Biochemist: The target is a four helix bundle protein from an unclassified Candidatus Omnitrophota bacterium, possibly one domain of it: MEYQKYQFDFERLDVYQKALNFTDRIFNITMSFRREIQYSLGDQFRRAALSICNNLAEGSRKAGKGKRQFYNFAFDSARECIPMISLSIKQKQIDNSTEAELRNECVQICNMIYKLRQSVT

The starting nanobody, numbered sequentially along its chain, is: QVQLVESGGGLVQPGGSLRLSCAASGSLEGVVYVGWYRQAPGEQRESVASMLLEIFKKYADSVKGRFTISRDNAKNTVALQMNSLKPEDTAVYYCHAFRYRGERFSSYWGQGTQVTVSS

The two are predicted to dock like this:
Amino acid sequence: MEYQKYQFDFERLDVYQKALNFTDRIFNITMSFRREIQYSLGDQFRRAALSICNNLAEGSRKAGKGKRQFYNFAFDSARECIPMISLSIKQKQIDNSTEAELRNECVQICNMIYKLRQSVT
Amino acid sequence: QVQLVESGGGLVQPGGSLRLSCAASGSLEGVVYVGWYRQAPGEQRESVASMLLEIFKKYADSVKGRFTISRDNAKNTVALQMNSLKPEDTAVYYCHAFRYRGERFSSYWGQGTQVTVSS
């Protein structure tokens, strides 16, 4: 039996699902950040992560150069998470294993967006 | 401002079920992340279930297949259906939300509701 699991086309993108999982994880991790940086580093990290999802969704409804541009925005948002991860470990809010996992997830998301962008005609 | 109030906790036997509800005093409009957390005495608060953008649900390994998070925008509530409860599920359960508006996040926590699973 074939039922459409997703309502929107961008939900079928593997990278979108991976970005959702990453963003959920960032929300959970930053919730534990100390109060002094909750509304600075925490907010910036959450915003960057959420922007990956939003830009992928926006790109899905566009064509040509417009679609590629929003995929570029998503790529840039994923890269913005790298300094946020670096600051998070420097502020002792995450451990080395968490840092390594998050960086690897960002690299995977960047690579997937790069391939997605290359498929745009 | 959004205020969150949890309800539905109580004492239940192992294997039983409870449904927790988190009522928002205001609208859930703009709330992009909701979560249920729990804390047992002497332990750190831990994530139990979360919902991102109303579509992506995630569960702690210890509760997968037993707990279900849901959201009802008409009632401005978030629920946690807890089935096959175990003594290790005993904790105070908290509802949490992030609202995203104007490029900023606002964080809201409920006061907590006690869940006790004992024979």
């Amino acid at each position: 039996m074939e039922y459409q699991k997703y309502q929107f086309d961008f939900e079928r993108l593997d990278v979108y699902q991976k970005a959702l999982n990453f963003t959920d994880r960032i929300f959970n991790i930053t919730m534990s950040f100390r109060r002094e940086i909750q509304y600075s580093l925490g907010d910036q990290f959450r915003r960057a992560a959420l922007s990956i999802c939003n830009n992928l969704a926006e790109g899905s409804r566009k064509a040509g150069k417009g679609k590629r541009q929003f995929y570029n925005f998503a790529f840039d948002s994923a890269r913005e998470c790298i300094p946020m991860i670096s600051l998070s470990i420097k502020q002792k809010q995450i451990d080395n294993s968490t840092e390594a996992e998050l960086r690897n997830e960002c690299v995977q998301i960047c690579n997937m967006i790069y391939k997605l962008r290359q498929s745009v005609t | 401002q959004v205020q969150l109030v949890e309800s539905g906790g109580g004492l239940v036997q192992p294997g039983g079920s409870l449904r927790l509800s988190c009522a928002a005093s205001g609208s859930l409009e703009g709330v992009v992340y909701v979560g249920w957390y729990r804390q047992a005495p002497g332990e750190q608060r831990e994530s139990v279930a979360s919902m991102l953008l109303e579509i992506f649900k995630k569960y702690a390994d210890s509760v997968k297949g037993r707990f279900t998070i849901s959201r009802d925008n008409a009632k401005n509530t978030v629920a946690l259906q807890m089935n096959s409860l175990k003594p290790e599920d005993t904790a105070v359960y908290y509802c949490h939300a992030f609202r995203y508006r104007g490029e900023r996040f606002s964080s809201y926590w409920g006061q907590g509701t006690q869940v006790t699973v004992s024979s």

Where does it sit?

Structural biologist: On a helical face where the target's L20, F27, M31 and L50 lie among polar residues, including D24, D43, R46 and R47. The nanobody's CDR1 meets F27, CDR2 covers L20 and D24, and CDR3 reaches from M31 to R47 and L50. All structures here are predicted, and binding changes reflect a model's rating of each interface, not measurements.

Biochemist: What does L53V in CDR2 do?

Structural biologist: It is computed to be neutral. Leucine rests against the target's L50, while the shorter valine only grazes L20 and L50, and the binder's Y100 also leaves L50. Those contacts seem to matter little. We keep leucine.

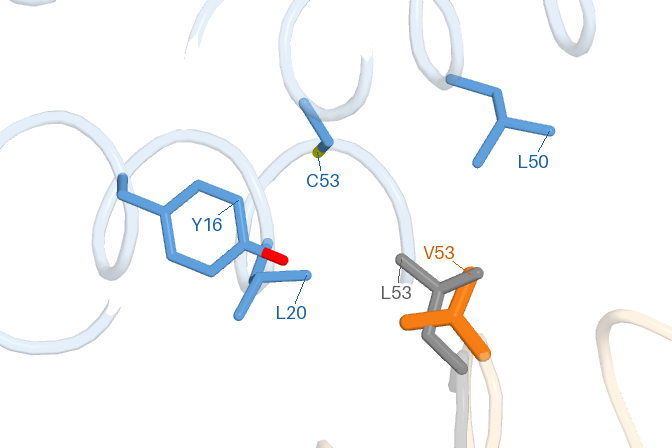
L53V near the target's L20 and L50, with the old side chain gray, the new one orange and target residues blue. The close-ups each come from a single predicted structure, whose polar contacts are dashed; the text follows the consensus of the predictions, so the two can differ.

Biochemist: And Y33I, in CDR1?

Structural biologist: That is expected to hurt badly. Tyrosine lies against the target's D24 and F27, but with isoleucine the model cannot place the nanobody reliably. A short, branched side chain may be unable to cover both. Tyrosine stays.

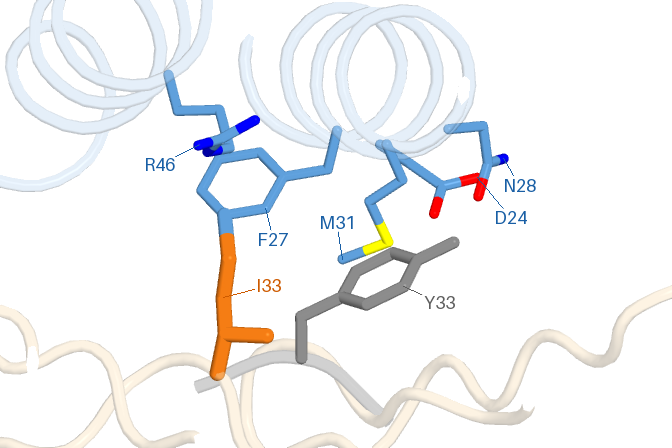
Y33I with the target's D24, F27 and N28.

Biochemist: What about H96L, at the base of CDR3?

Structural biologist: The modelled interaction gets much stronger, and this becomes the working design. Both side chains touch the target's M31. Leucine is a natural hydrophobic partner for methionine, but the unchanged contact doesn't explain so large a gain.

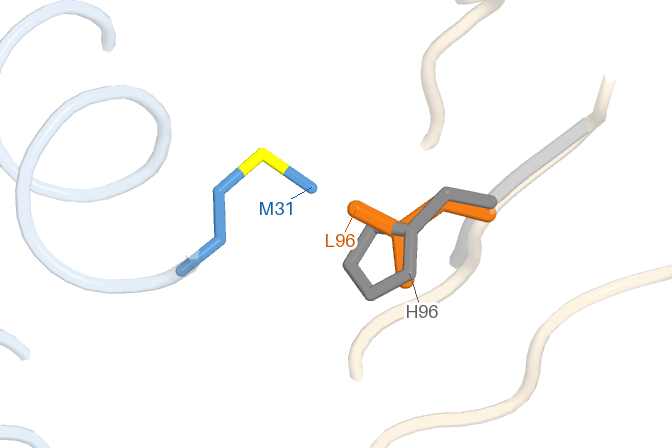
H96L beside the target's M31.

Biochemist: How does Y33H compare with that?

Structural biologist: It underperforms in silico and is dropped. Histidine keeps tyrosine's contacts with the target's D24 and F27 and adds a hydrogen bond to D24, while the binder's L52 loses touch with F27. Perhaps the smaller ring covers less than the new bond can make up for.

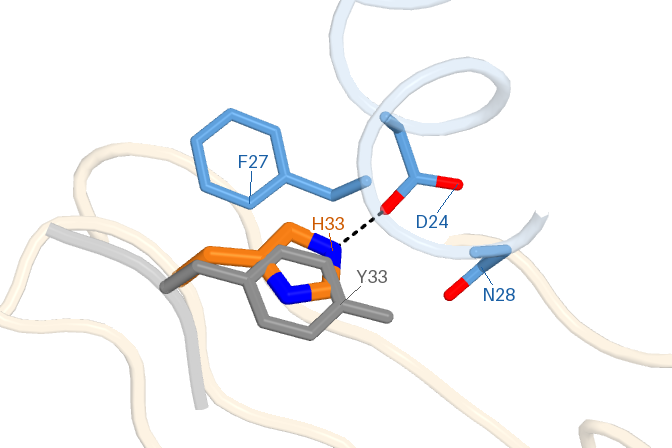
Y33H with the target's D24, F27 and N28.

Biochemist: And I55V, in CDR2?

Structural biologist: It is level by the score. Isoleucine touches the target's E11 and Y16, and valine has no consistent partner, so this edge of the site appears dispensable. The working design stands.

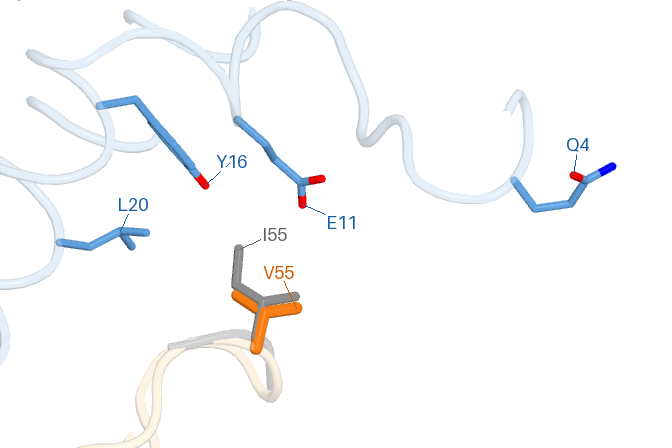
I55V near the target's E11, Y16 and L20.

Biochemist: Suppose CDR2 takes L52Q, I55T and Y59I together?

Structural biologist: The set is computed to be highly unfavorable, with no trustworthy placement, and is discarded. The binder's L52 had nestled against the target's L20, T23, D24 and F27, I55 had met E11 and Y16, and Y59 had no regular contact. Polar glutamine on a largely hydrophobic patch is a plausible cause, but this trial cannot separate the three.

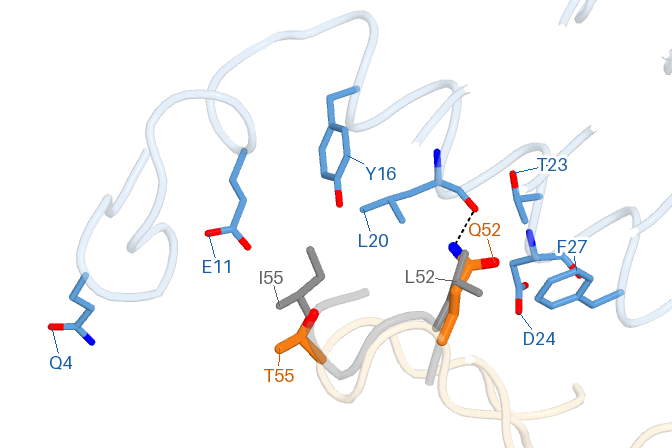
L52Q and I55T with the target's E11, Y16, L20, T23, D24 and F27.

Biochemist: What does Y33F do?

Structural biologist: It is expected to make no real difference, so tyrosine remains. Phenylalanine holds the same contacts with the target's D24 and F27, suggesting the hydroxyl adds little. The binder's L52 again leaves F27, so that loss alone is unlikely to explain the histidine result.

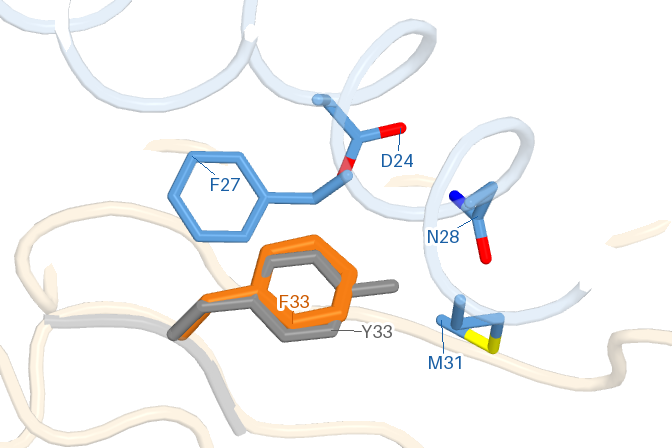
Y33F with the target's D24, F27 and N28.

Biochemist: How about Y33W with S50T in CDR2 and F98W in CDR3?

Structural biologist: That is far inferior by the score and is set aside. The old contacts at all three positions survive, W33 adds the target's N28, W98 hydrogen-bonds to its D43, and the binder's K58 gains a salt bridge to D24. But framework Y37 loses its hydrogen bond to the target's N28 and its contact with M31, and the binder's I55 leaves Y16. The added bulk may keep the framework from settling, though no mutation can be singled out.

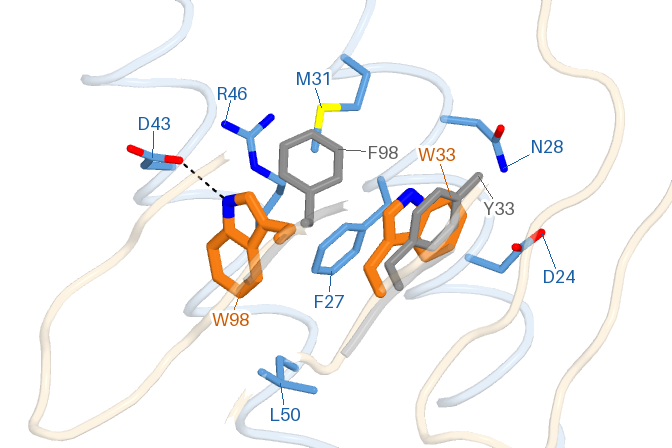
F98W and Y33W with the target's D24, F27, N28, M31, D43 and R46.

Biochemist: And Y33R with K57T in CDR2 and Y100L in CDR3?

Structural biologist: The modelled interaction gets much weaker, so none is kept. R33 forms a salt bridge with the target's D24 and still touches F27, which the binder's L52 releases. Neither residue at 57 has a lasting contact. Y100 had lain against the target's R47 and L50, whereas leucine only brushes L50. Leaving R47 may be costly, but the blame is unresolved.

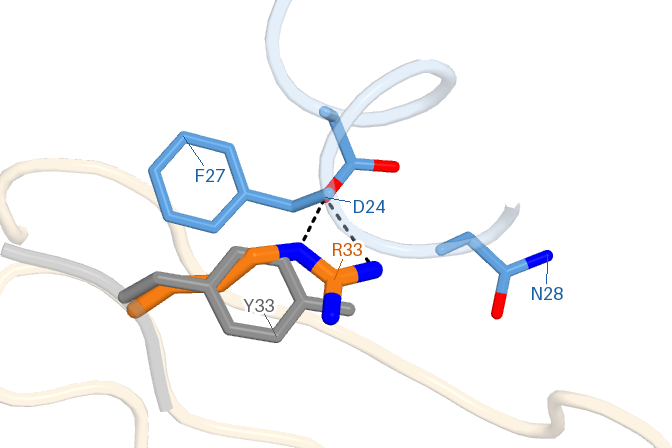
Y33R with the target's D24, F27 and N28.

Biochemist: What if Y33R comes with L96H and Y100E?

Structural biologist: This outperforms the working design in silico and replaces it. R33 pairs with the target's D24 and contacts F27 and N28, while the restored H96 touches M31 as leucine did. E100 gives up L50 but forms a salt bridge with R47, whose backbone hydrogen bond partner on the binder switches from E103 to G102. The binder's L52 leaves F27, and its K58 leaves D24. Matching two target charges plausibly explains the gain, though no mutation is isolated. Since Y33R was also in the previous trial, its company evidently matters.

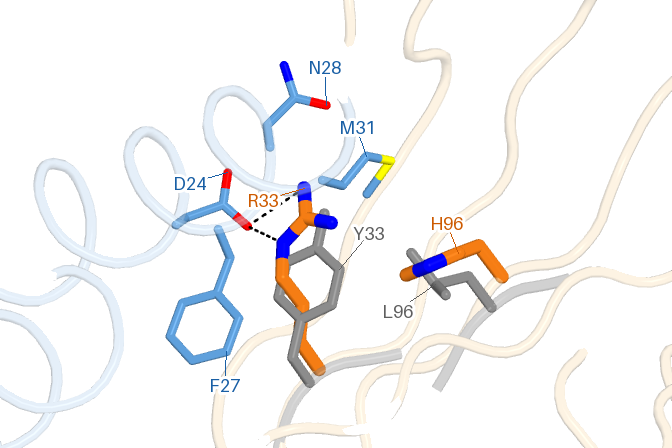
Y33R and L96H with the target's D24, F27, N28 and M31.

Biochemist: What happens with L52Y, F56H and G102D, across CDR2 and CDR3?

Structural biologist: They are expected to hurt greatly and are not adopted. The nanobody shifts: Y52 hydrogen-bonds to the target's D24 and reaches F27 and L50, but leaves T23. H56 abandons phenylalanine's place on L20, N21 and D24 for Y16 and C53, and D102 lacks glycine's backbone bond to R47. The target's N28, M31 and Y16 lose contact with the binder's R33, Y37 and I55, respectively. The new contacts seem a poor trade.

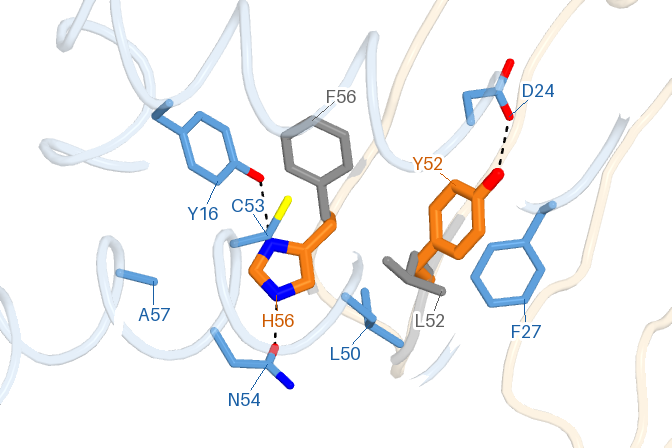
F56H and L52Y near the target's Y16, D24, F27, L50 and C53, with the old binder laid onto the new pose.

Biochemist: And L52Y alone?

Structural biologist: It too is computed to be very unfavorable, and no dependable binding arrangement emerges. Leucine fits against the target's L20, T23 and D24, where tyrosine is probably too big. This mutation could account for the previous loss by itself. Leucine stays.

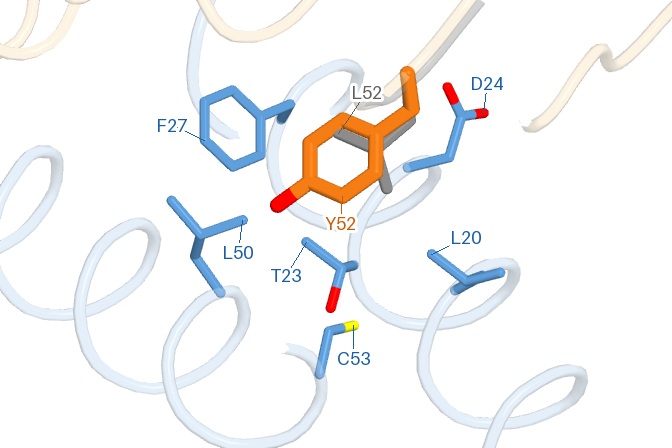
L52Y near the target's L20, T23, D24 and F27, with the variant laid onto the earlier design's pose.

Biochemist: What about R33K, S50V and K58R together?

Structural biologist: They underperform by a wide margin in silico and are dropped. K33 keeps the salt bridge to the target's D24 and the F27 contact, and now hydrogen-bonds to N28. R58 retains lysine's bond to N21 and also pairs with D24. Valine, however, cannot make serine's hydrogen bond to D24, and the binder's Y37 leaves M31. Stripping a hydroxyl from beside that carboxylate may contribute.

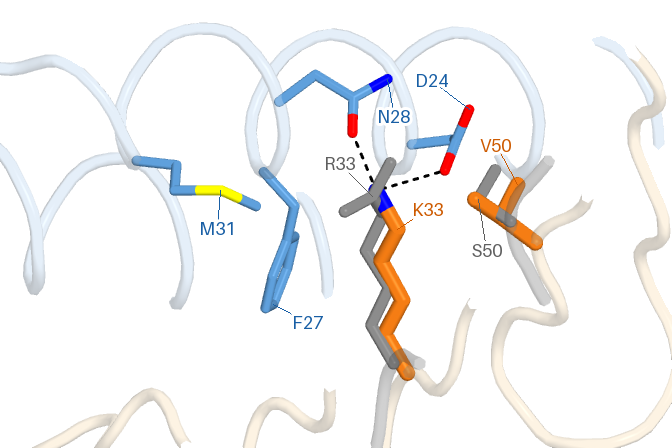
R33K and S50V with the target's D24, F27, N28 and M31.

Biochemist: How does I55T fare by itself?

Structural biologist: The modelled interaction is about unchanged, and we retain isoleucine. Threonine loses the target's Y16 and just skims E11. That tolerance suggests L52Q or Y59I caused the trouble in the earlier CDR2 trio, although the background now differs.

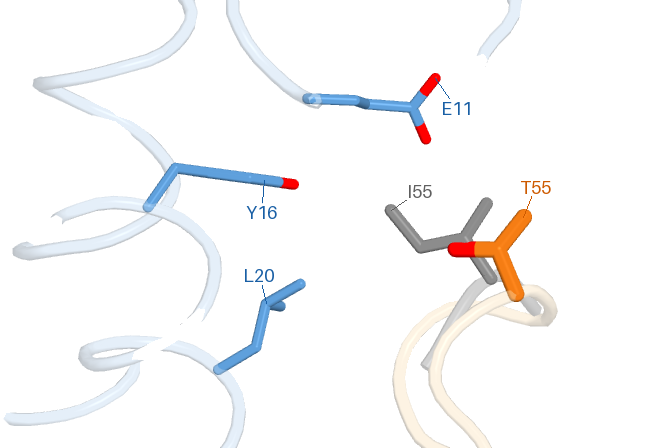
I55T near the target's E11, Y16 and L20.

Biochemist: And R33K by itself?

Structural biologist: It is inferior by the score, so arginine stays. Lysine still pairs with the target's D24, touches F27 and hydrogen-bonds to N28. The binder's K58 even gains a salt bridge to D24, and I55 reaches E11. The contacts don't explain the loss, though arginine's broad, flat tip may cover this spot better. The drop is smaller than with S50V and K58R included, implicating at least one of them.

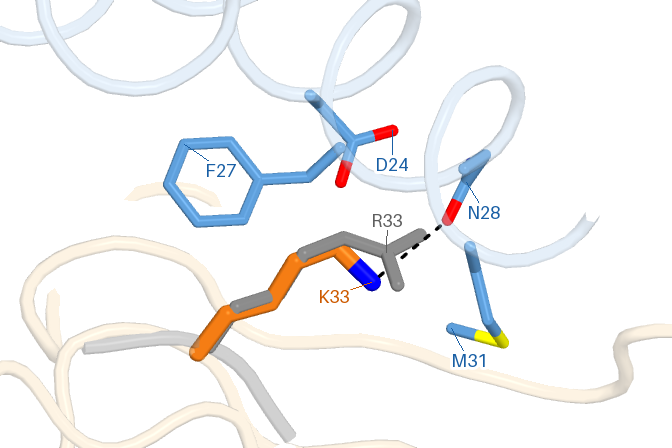
R33K with the target's D24, F27 and N28.

Biochemist: What do F56L, F98Y and F105R do?

Structural biologist: They are computed to be strongly unfavorable and are left behind. L56 keeps phenylalanine's partners, and Y98 trades the target's M31 for a hydrogen bond to D43. In CDR3, F105 had spanned the target's F27, D43, R46, R47 and L50, with a backbone bond to D43. Arginine keeps only a contact with D43 and brings positive charge close to R47. Despite small gains elsewhere, the binder's V32 leaves F27 and Y37 loses its bond to N28. F105R is the likeliest cause, but is not tested alone.

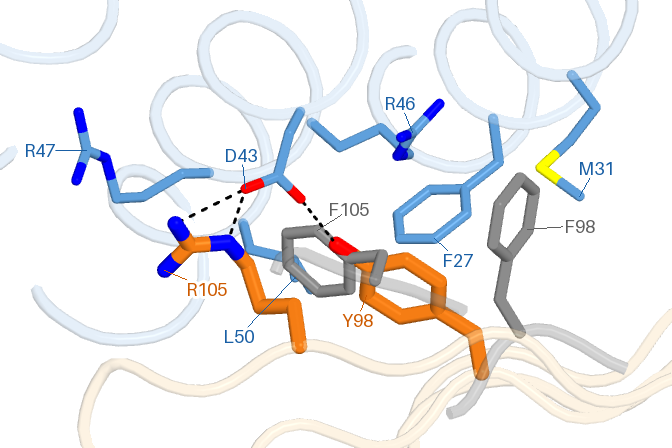
F105R and F98Y with the target's F27, M31, D43, R46, R47 and L50.

Biochemist: And E100D?

Structural biologist: It performs about equally in silico, so glutamate remains. The shorter aspartate lies less against the target's R47 but preserves the salt bridge, suggesting that charge matters more here than length.

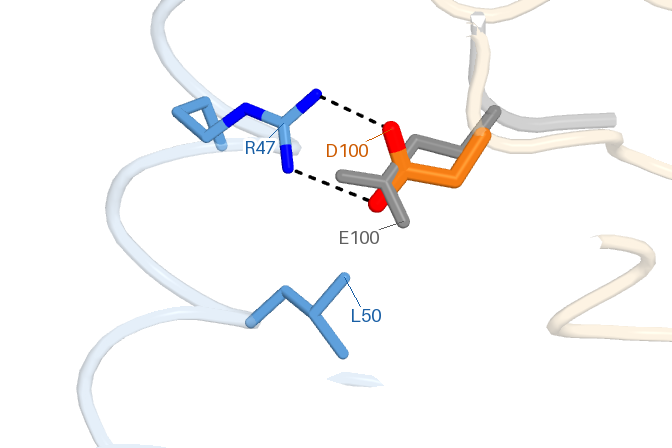
E100D with the target's R47 and L50.

Biochemist: What about R104N, in CDR3?

Structural biologist: It is expected neither to help nor to hurt. Arginine touches the target's Y39 and D43, and asparagine only D43, so neither the charge nor the Y39 contact looks essential. Arginine is kept.

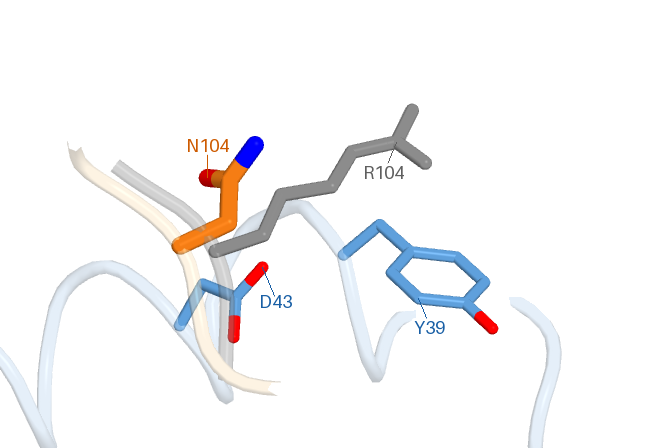
R104N with the target's Y39 and D43.

Biochemist: Which design is best overall?

Structural biologist: The one that differs from the start by Y33R and Y100E, with histidine back at 96. It is far superior to the start by the score, and its interface is confidently predicted: QVQLVESGGGLVQPGGSLRLSCAASGSLEGVVRVGWYRQAPGEQRESVASMLLEIFKKYADSVKGRFTISRDNAKNTVALQMNSLKPEDTAVYYCHAFRERGERFSSYWGQGTQVTVSS

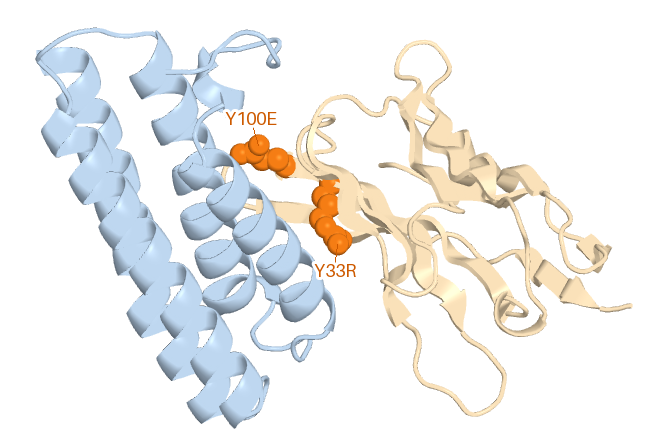
The whole final complex, with the target pale blue, the binder pale orange and side chains that differ from the start as orange spheres.

Biochemist: So what does this target want from a binder?

Structural biologist: The predictions favor hydrophobic cover flanked by matched charges. The best design has arginine at 33 for the target's D24 and F27, and an acid at 100 for its R47, though their gain appears only in a combination. Leucine suits position 52, over the target's L20 and T23. With less direct evidence, the predictions favor keeping the binder's F56 over L20, F98 and F105 around F27 and R46, S50 bonded to D24, and Y37 against N28 and M31. Leucine at 96 is predicted to help in the starting background, but is untested alongside both R33 and E100. Binder positions 53, 55 and 104 tolerate the smaller residues tried.

The predictions argue against isoleucine, histidine or lysine at 33, tyrosine at 52 and, more tentatively, positive charge near the target's R47. Extra hydrogen bonds or salt bridges are not enough, since several variants gain them and are still predicted to bind more weakly.